The target is a barstar (barnase inhibitor) domain-containing protein from Comamonadaceae.

Target sequence: MSYYTRLELSWDDGDYAAGDMTPEAVLLAARPFVVASDWGVEDVLSDLRESAEGNGLDRQGYNRIVAFDLIELIATVSRAYPDVTFYARGVGEEYFDTWARHFRGGAVLWEFGPFDPD

Starting binder: LKNRRKKKKKGQPFVTDKNGEKIYLDVNDPEDLLIIEEIKDKWESGISVEEFKKYIEEIAKKL

Predicted starting complex, target first:
Amino acid sequence: MSYYTRLELSWDDGDYAAGDMTPEAVLLAARPFVVASDWGVEDVLSDLRESAEGNGLDRQGYNRIVAFDLIELIATVSRAYPDVTFYARGVGEEYFDTWARHFRGGAVLWEFGPFDPD
Amino acid sequence: LKNRRKKKKKGQPFVTDKNGEKIYLDVNDPEDLLIIEEIKDKWESGISVEEFKKYIEEIAKKL
Repeated sequence: MSYYTRLELSWDDGDYAAGDMTPEAVLLAARPFVVASDWGVEDVLSDLRESAEGNGLDRQGYNRIVAFDLIELIATVSRAYPDVTFYARGVGEEYFDTWARHFRGGAVLWEFGPFDPD
Repeated sequence: LKNRRKKKKKGQPFVTDKNGEKIYLDVNDPEDLLIIEEIKDKWESGISVEEFKKYIEEIAKKL
């Protein structure tokens, strides 16, 4: 059984002292979380690279990874780079599985959907 | 004050207004399903992150 999500990832790095935020830095921060989650590491990091490179709108990925796990993945990246504001938008295969989060330092600044986990 | 969208929020989708308040939608309400579909279409249009947030907040204001 497959279930794909399209995940768009972007950021505002105006306050980032180390220069420009890069997809490589995103992947570096994400890797321990992906490994610990026992997902298909190569597939997930490939999908995340596409998202971080601006291709997330047109690319299905993250097979069988639910929205809340993707939200935690990006929150983890955000904690690693507290001076960067991250924007994540996701659309799963179900129309009500549509969501967004704005992150800074791992904290949610703004959210939309998909639904409350409790 | 008067909020016809007084919700049962467990498992229901939501939008967020300018004040950070969640306004829940009902997946069993055909009008709410249309709103969700329109939001998905807007996301697929390539709208910027800033304009998308404004769009969601406008929807929340109307509910």

All structures and binding effects here are predictions from modelled complexes, not measurements.

## Trp43 to alanine

What does W43A do in the binder's first helix, where Trp43 packs against the target's Arg6, Leu57, Arg89 and Val91? The design is more likely to bind, by the model, and becomes the parent. Ala43 only grazes the target, but the binder's Glu44 now reaches Val91 and its Phe52 reaches Ala100. Removing the bulky ring may let the helices settle closer.

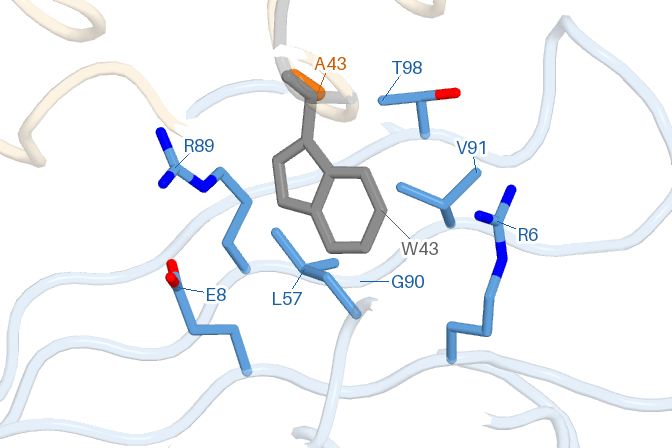
W43A near the target's Arg6, Leu57, Arg89 and Val91, with the old side chain gray, the new one orange and target residues blue. These views use one predicted model apiece and draw its polar contacts as dashes; the text goes by what most predictions agree on, which may be fewer bonds.

## Tyr24 and Ile39

Can the binder trade Tyr24, which hydrogen-bonds to the target's Asp116, and Ile39, which rests on its Phe112? Y24A/I39M is predicted to be strongly deleterious. Met39 still meets Phe112, while Ala24 makes no lasting contact. Either the missing tyrosine or the more flexible methionine could be responsible.

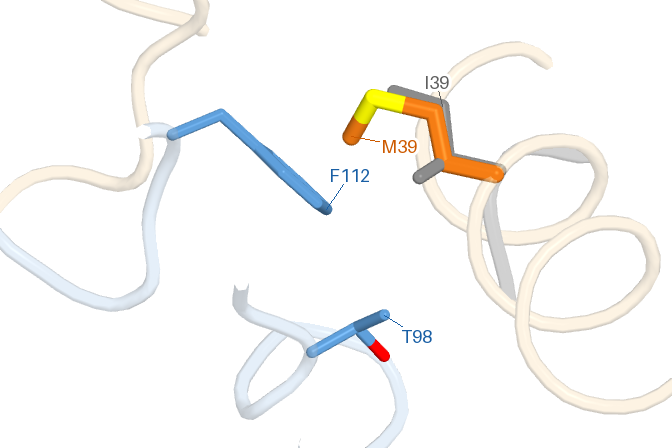
I39M beside the target's Thr98 and Phe112.

## Pro13 and Ile47

What about P13T/I47V? Pro13, in the binder's first strand, brushes the target's Phe96, Pro114 and Phe115, and the backbone of loop residue Ile47 hydrogen-bonds to its Arg89. The pair is computed to be favorable and is carried forward. Val47 keeps that bond, and Thr13 and the binder's Val27 now pack on Phe115, though its Lys22 and Tyr24 lose their bonds to Asp116. Threonine generally suits strands better than proline, but neither mutation is tested alone.

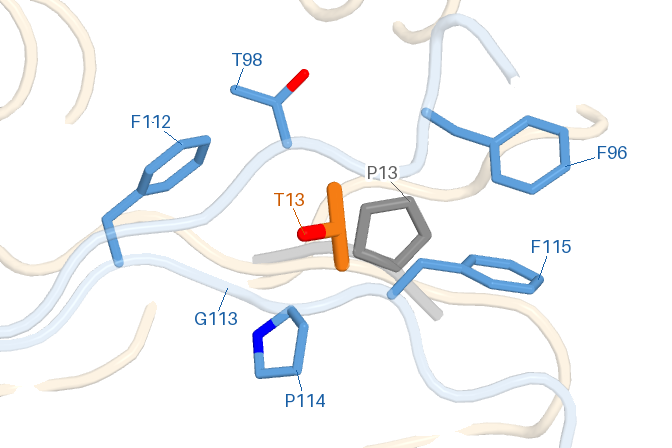
P13T among the target's Phe96, Pro114 and Phe115.

## Lys40 to arginine

How does K40R fare, given that Lys40 lies against the target's Val91 and Tyr95, near the like-charged Arg6? It is predicted to be neutral, so the parent stands. Arg40 adds hydrogen bonds to the target's Thr98 and the backbone of Gly92, Glu94 and Tyr95. Losses elsewhere, including the salt bridge from the binder's Lys8 to Asp116, may offset them.

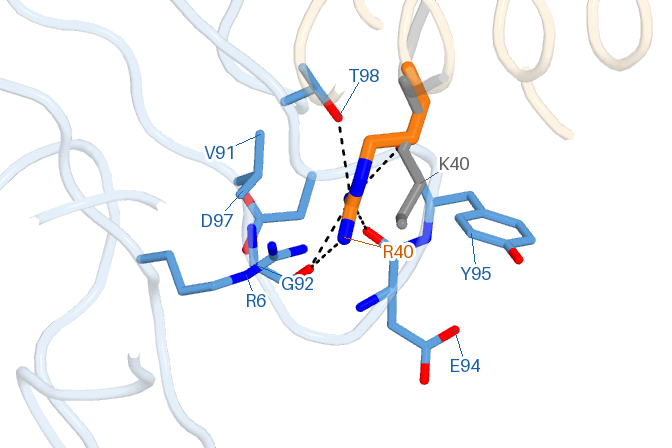
K40R with the target's Arg6, Gly92, Glu94, Tyr95 and Thr98.

## Val15 to methionine

What happens with V15M, where the first strand's Val15 touches the target's Phe112? The model makes this design far less likely to bind. Met15 still contacts Phe112, but the binder's Lys8 and Gln12 let go of Asp116. A compact, branched side chain probably holds this strand in place better.

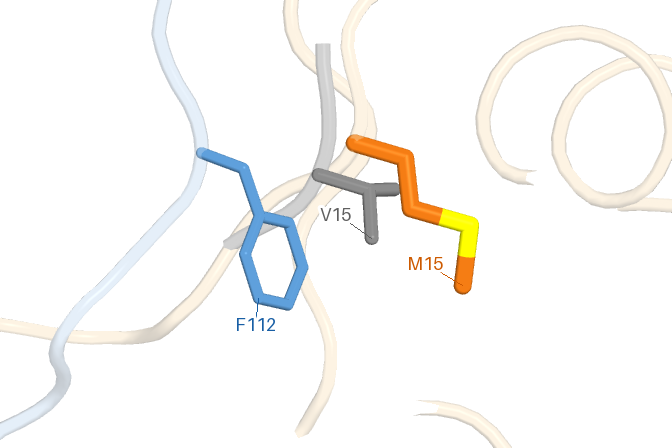
V15M next to the target's Phe112.

## Lys53 to glutamine

Does charge matter at Lys53, which leans from the binder's second helix onto the target's His102 and Trp110? K53Q is computed to make no real difference and is set aside. Gln53 touches both rings, suggesting that the packing does not need a positive charge.

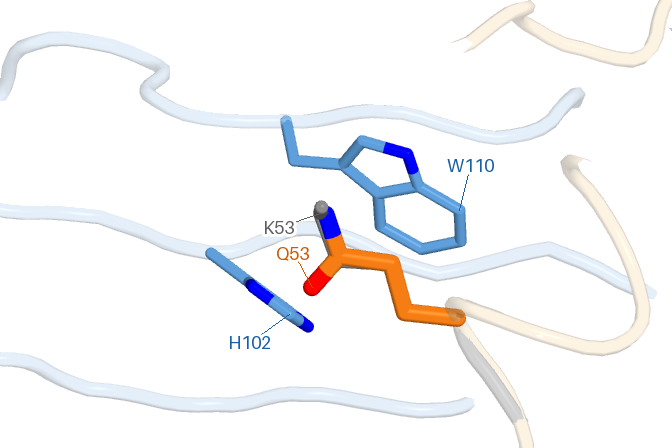
K53Q beside the target's His102 and Trp110.

## Leu33 to alanine

What does L33A do to the first helix, where Leu33 meets the target's Tyr95? The design is about as likely to bind as the parent, by the model, and is not kept. Ala33 still reaches Tyr95, and the backbone of the binder's Val27 gains a hydrogen bond to it. Leucine's extra bulk seems dispensable.

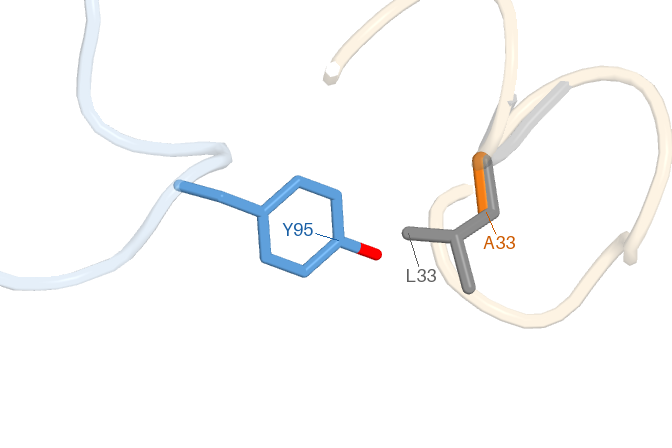
L33A next to the target's Tyr95.

## Phe14, Phe52 and Glu57

How does the binder respond to F14S/F52L/E57N? Phe14 lies along the target's Glu111, Phe112 and Gly113, Phe52 packs on Arg89, Ala100, Trp110 and Phe112, and Glu57 skims Trp110. The combination is computed to be highly unfavorable. The model cannot place this binder reliably, so its contacts are unknown. Losing both aromatic rings is a plausible cause, though no single mutation can be blamed.

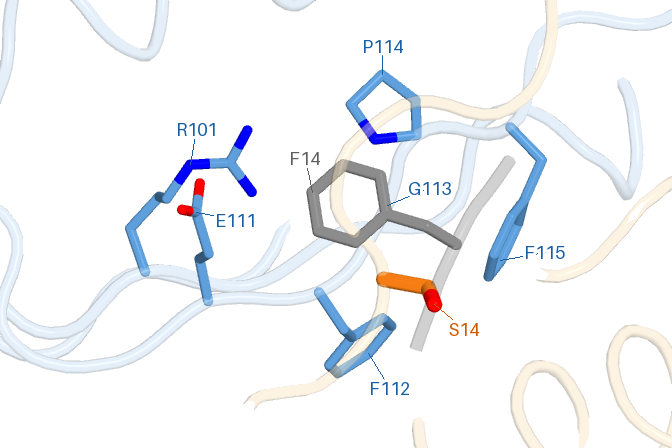
F14S with the target's Glu111, Phe112 and Gly113.

## Ile56 to lysine

What if I56K puts a charge in the second helix, where Ile56 sits on the target's Trp110 and Phe112? The mutation is predicted to be severely deleterious. The binder adopts a different pose, with Lys56 touching the target's Phe96 and forming a salt bridge to Glu94. The original aromatic patch probably cannot accommodate a buried charge.

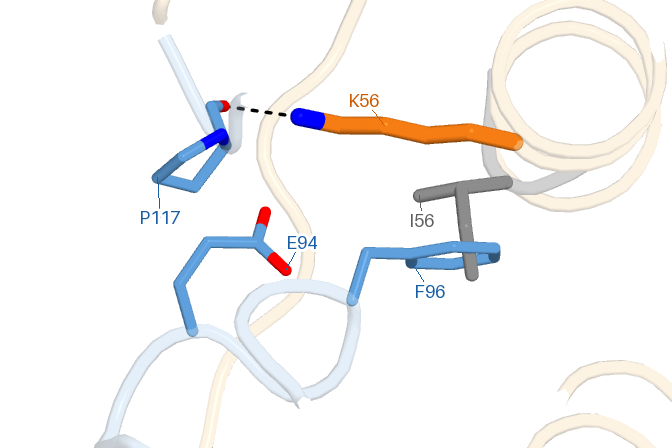
I56K near the target's Glu94, Phe96 and Pro117, with the old binder overlaid on the new pose.

## Glu37 and Lys40

What comes of E37Q/K40R, which changes two binder residues that touch the target's Tyr95? The predicted effect is neutral, and the parent stays. Arg40 makes the same bonds as before, with the same losses elsewhere, while Gln37 drifts to the edge of Tyr95. The charge on Glu37 appears to matter little.

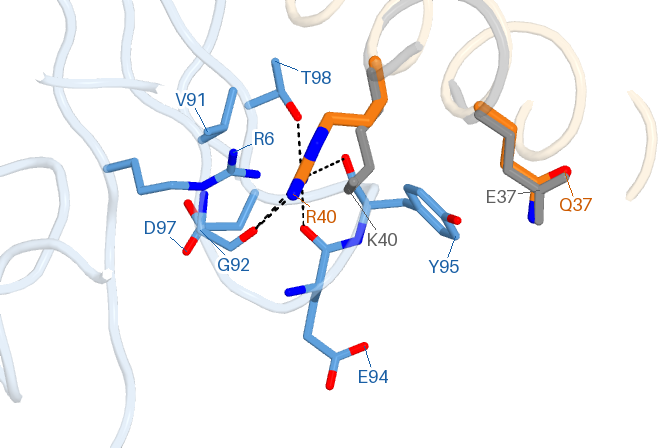
K40R and E37Q, with the target's Arg6, Val91, Tyr95 and Thr98.

## Phe14 to leucine

Can leucine stand in for Phe14, which packs along the target's Glu111 to Gly113 and pairs with the Gly113 backbone? F14L leaves the design much less likely to bind, by the model. Leu14 retains only Phe112. The backbone pairing disappears, as does the hydrogen bond from the binder's Thr16 to Glu111, so the flat ring likely helps align the strand.

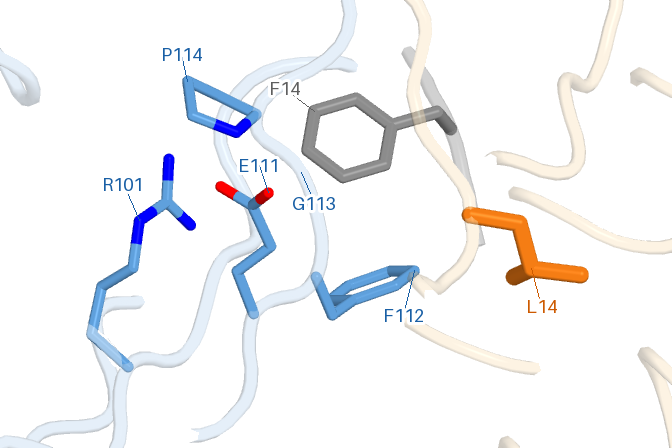
F14L with the target's Glu111, Phe112 and Gly113.

## Val27 and Lys53

What does V27K/K53E do? Loop residue Val27 nestles against the target's Phe96 and Phe115, and Lys53 against His102 and Trp110. The pair is computed to be unfavorable. Both new residues keep those partners, so the contacts offer no clear explanation. Lysine may be a poor match for the phenylalanines.

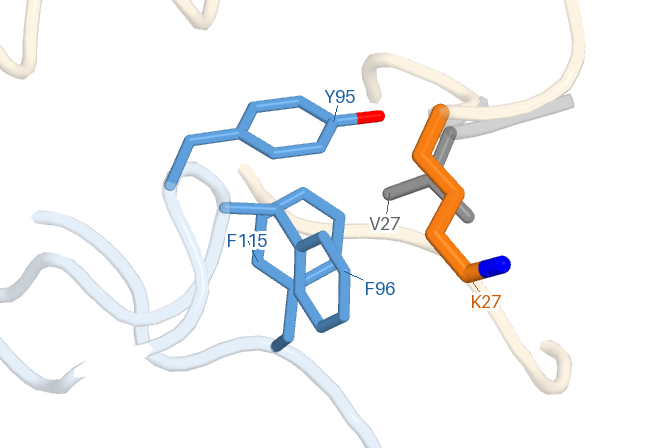
V27K near the target's Tyr95, Phe96 and Phe115.

## Gln12, Lys40 and Lys53

How does Q12S/K40R/K53Q compare with the parent? Gln12 pairs its backbone with the target's Asp116, Lys40 touches Val91 and Tyr95, and Lys53 touches His102 and Trp110. This design is predicted to be beneficial and becomes the new parent. Ser12 and Gln53 preserve their contacts, and the binder's Glu57 gains a hydrogen bond to Trp110. Arg40 forms its network, this time with the Lys8 salt bridge intact. K40R and K53Q are each neutral alone, so the gain may come from Ser12 or from the combination.

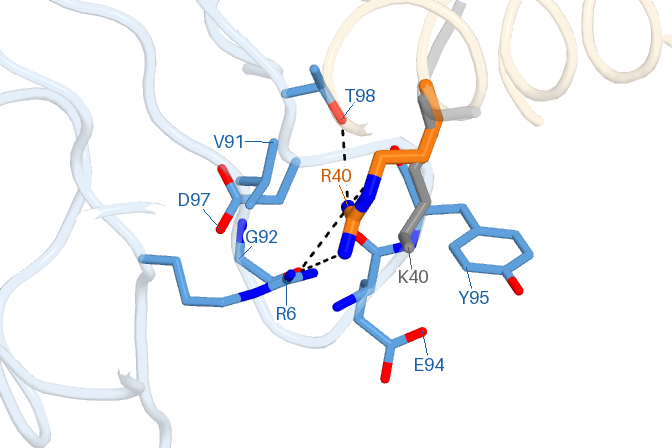
K40R with the target's Gly92, Glu94, Tyr95 and Thr98.

## Ile36 and Gln53

What follows from I36L/Q53E, with Ile36 on the target's Phe96 and Gln53 on its His102 and Trp110? The computed effect is neutral, leaving the parent in place. Both replacements keep their partners. Glutamate seems tolerated at position 53, which casts suspicion on Lys27 in the earlier V27K/K53E design.

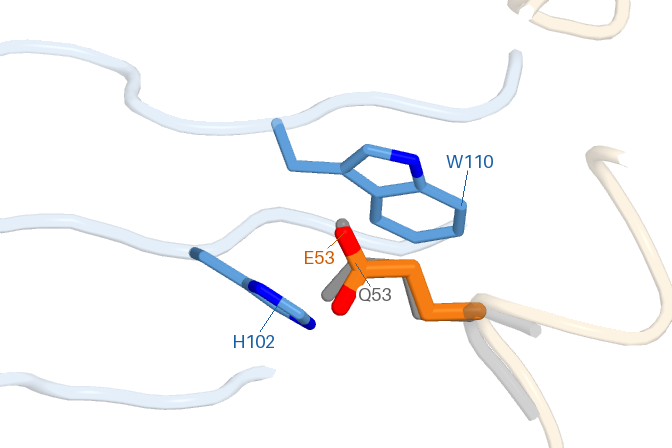
Q53E beside the target's His102 and Trp110.

## Lys22, Gln53 and Ile56

What about K22D/Q53K/I56L? Lys22, in the second strand, forms a salt bridge with the target's Glu111, Gln53 touches His102 and Trp110, and Ile56 covers Trp110 and Phe112. By the model, binding becomes far less likely. Leu56 keeps its partners, but Lys53 loses His102, Asp22 disengages, and the binder's Lys8 and Ser12 release Asp116. Repulsion between Asp22 and Glu111 is a reasonable but untested explanation.

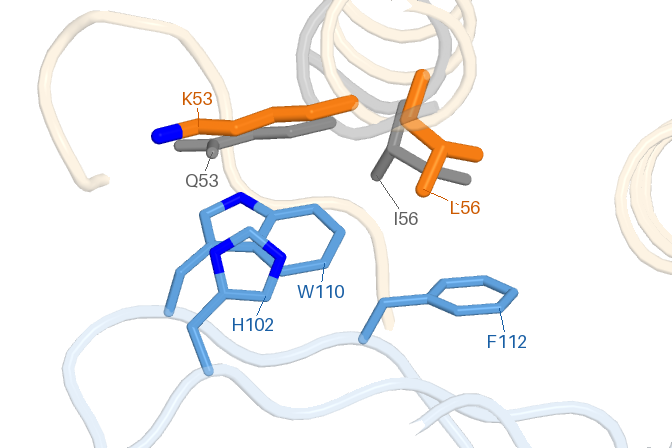
I56L and Q53K with the target's His102, Trp110 and Phe112.

## Thr13 and Gln53

How does T13M/Q53L fare, replacing Thr13 on the target's Phe115 and Gln53 on its His102 and Trp110? It is computed to be strongly unfavorable. Met13 shifts to Thr98 and Phe112, and Leu53 keeps only Trp110. The binder's Val15 loses Phe112 and its Gly11 loses Asp116, hinting that methionine dislodges the strand, although Leu53 may contribute.

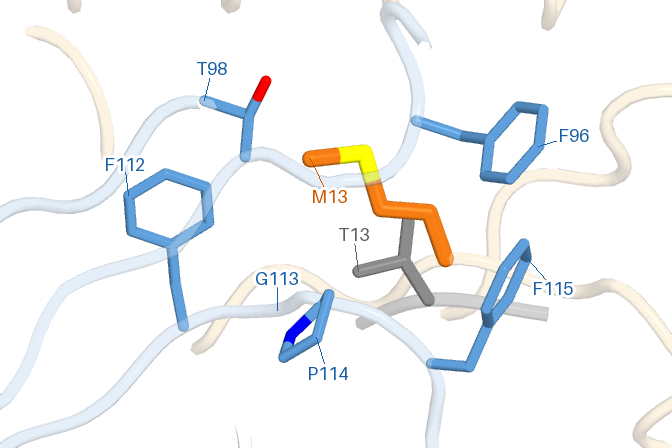
T13M among the target's Thr98, Phe112 and Phe115.

## What the target wants

The best design carries Q12S/P13T/K40R/W43A/I47V/K53Q. By the model, it is far more likely to bind than the starting binder, and its interface is confidently predicted.

Final binder: LKNRRKKKKKGSTFVTDKNGEKIYLDVNDPEDLLIIEEIRDKAESGVSVEEFQKYIEEIAKKL

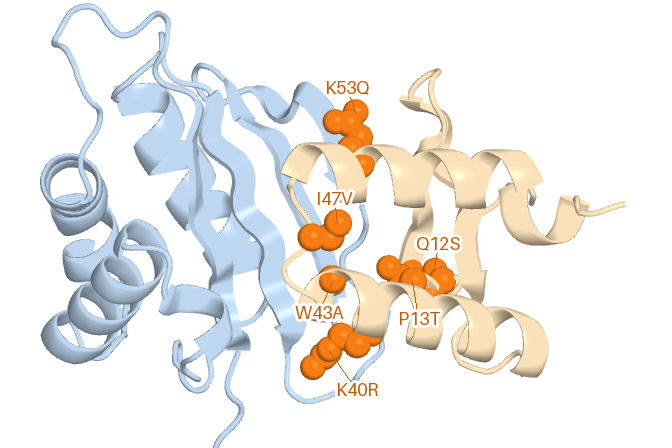
The final complex, with the target pale blue, the binder pale orange and side chains that differ from the start as orange spheres.

The predictions favor a binder strand laid along the target's Glu111 to Asp116, with an aromatic Phe14 flanked by compact, branched Thr13 and Val15. They also favor nonpolar cover for the target's aromatic residues: Phe52 and Ile56 on Trp110 and Phe112, and Val27 on Phe96 and Phe115. Around this core, the binder's Lys8 and Lys22 complement the target's Asp116 and Glu111, while Arg40 bonds to the loop around Glu94, though without a predicted gain on its own.

Binder position 43 does better with alanine than tryptophan, position 33 tolerates alanine, and position 53 accepts lysine, glutamine or glutamate. The model argues against leucine at 14, methionine at 15 and lysine at 56. On weaker evidence from combined mutations, it also discourages methionine at 13, aspartate at 22, lysine at 27, and changing Tyr24 and Ile39 together.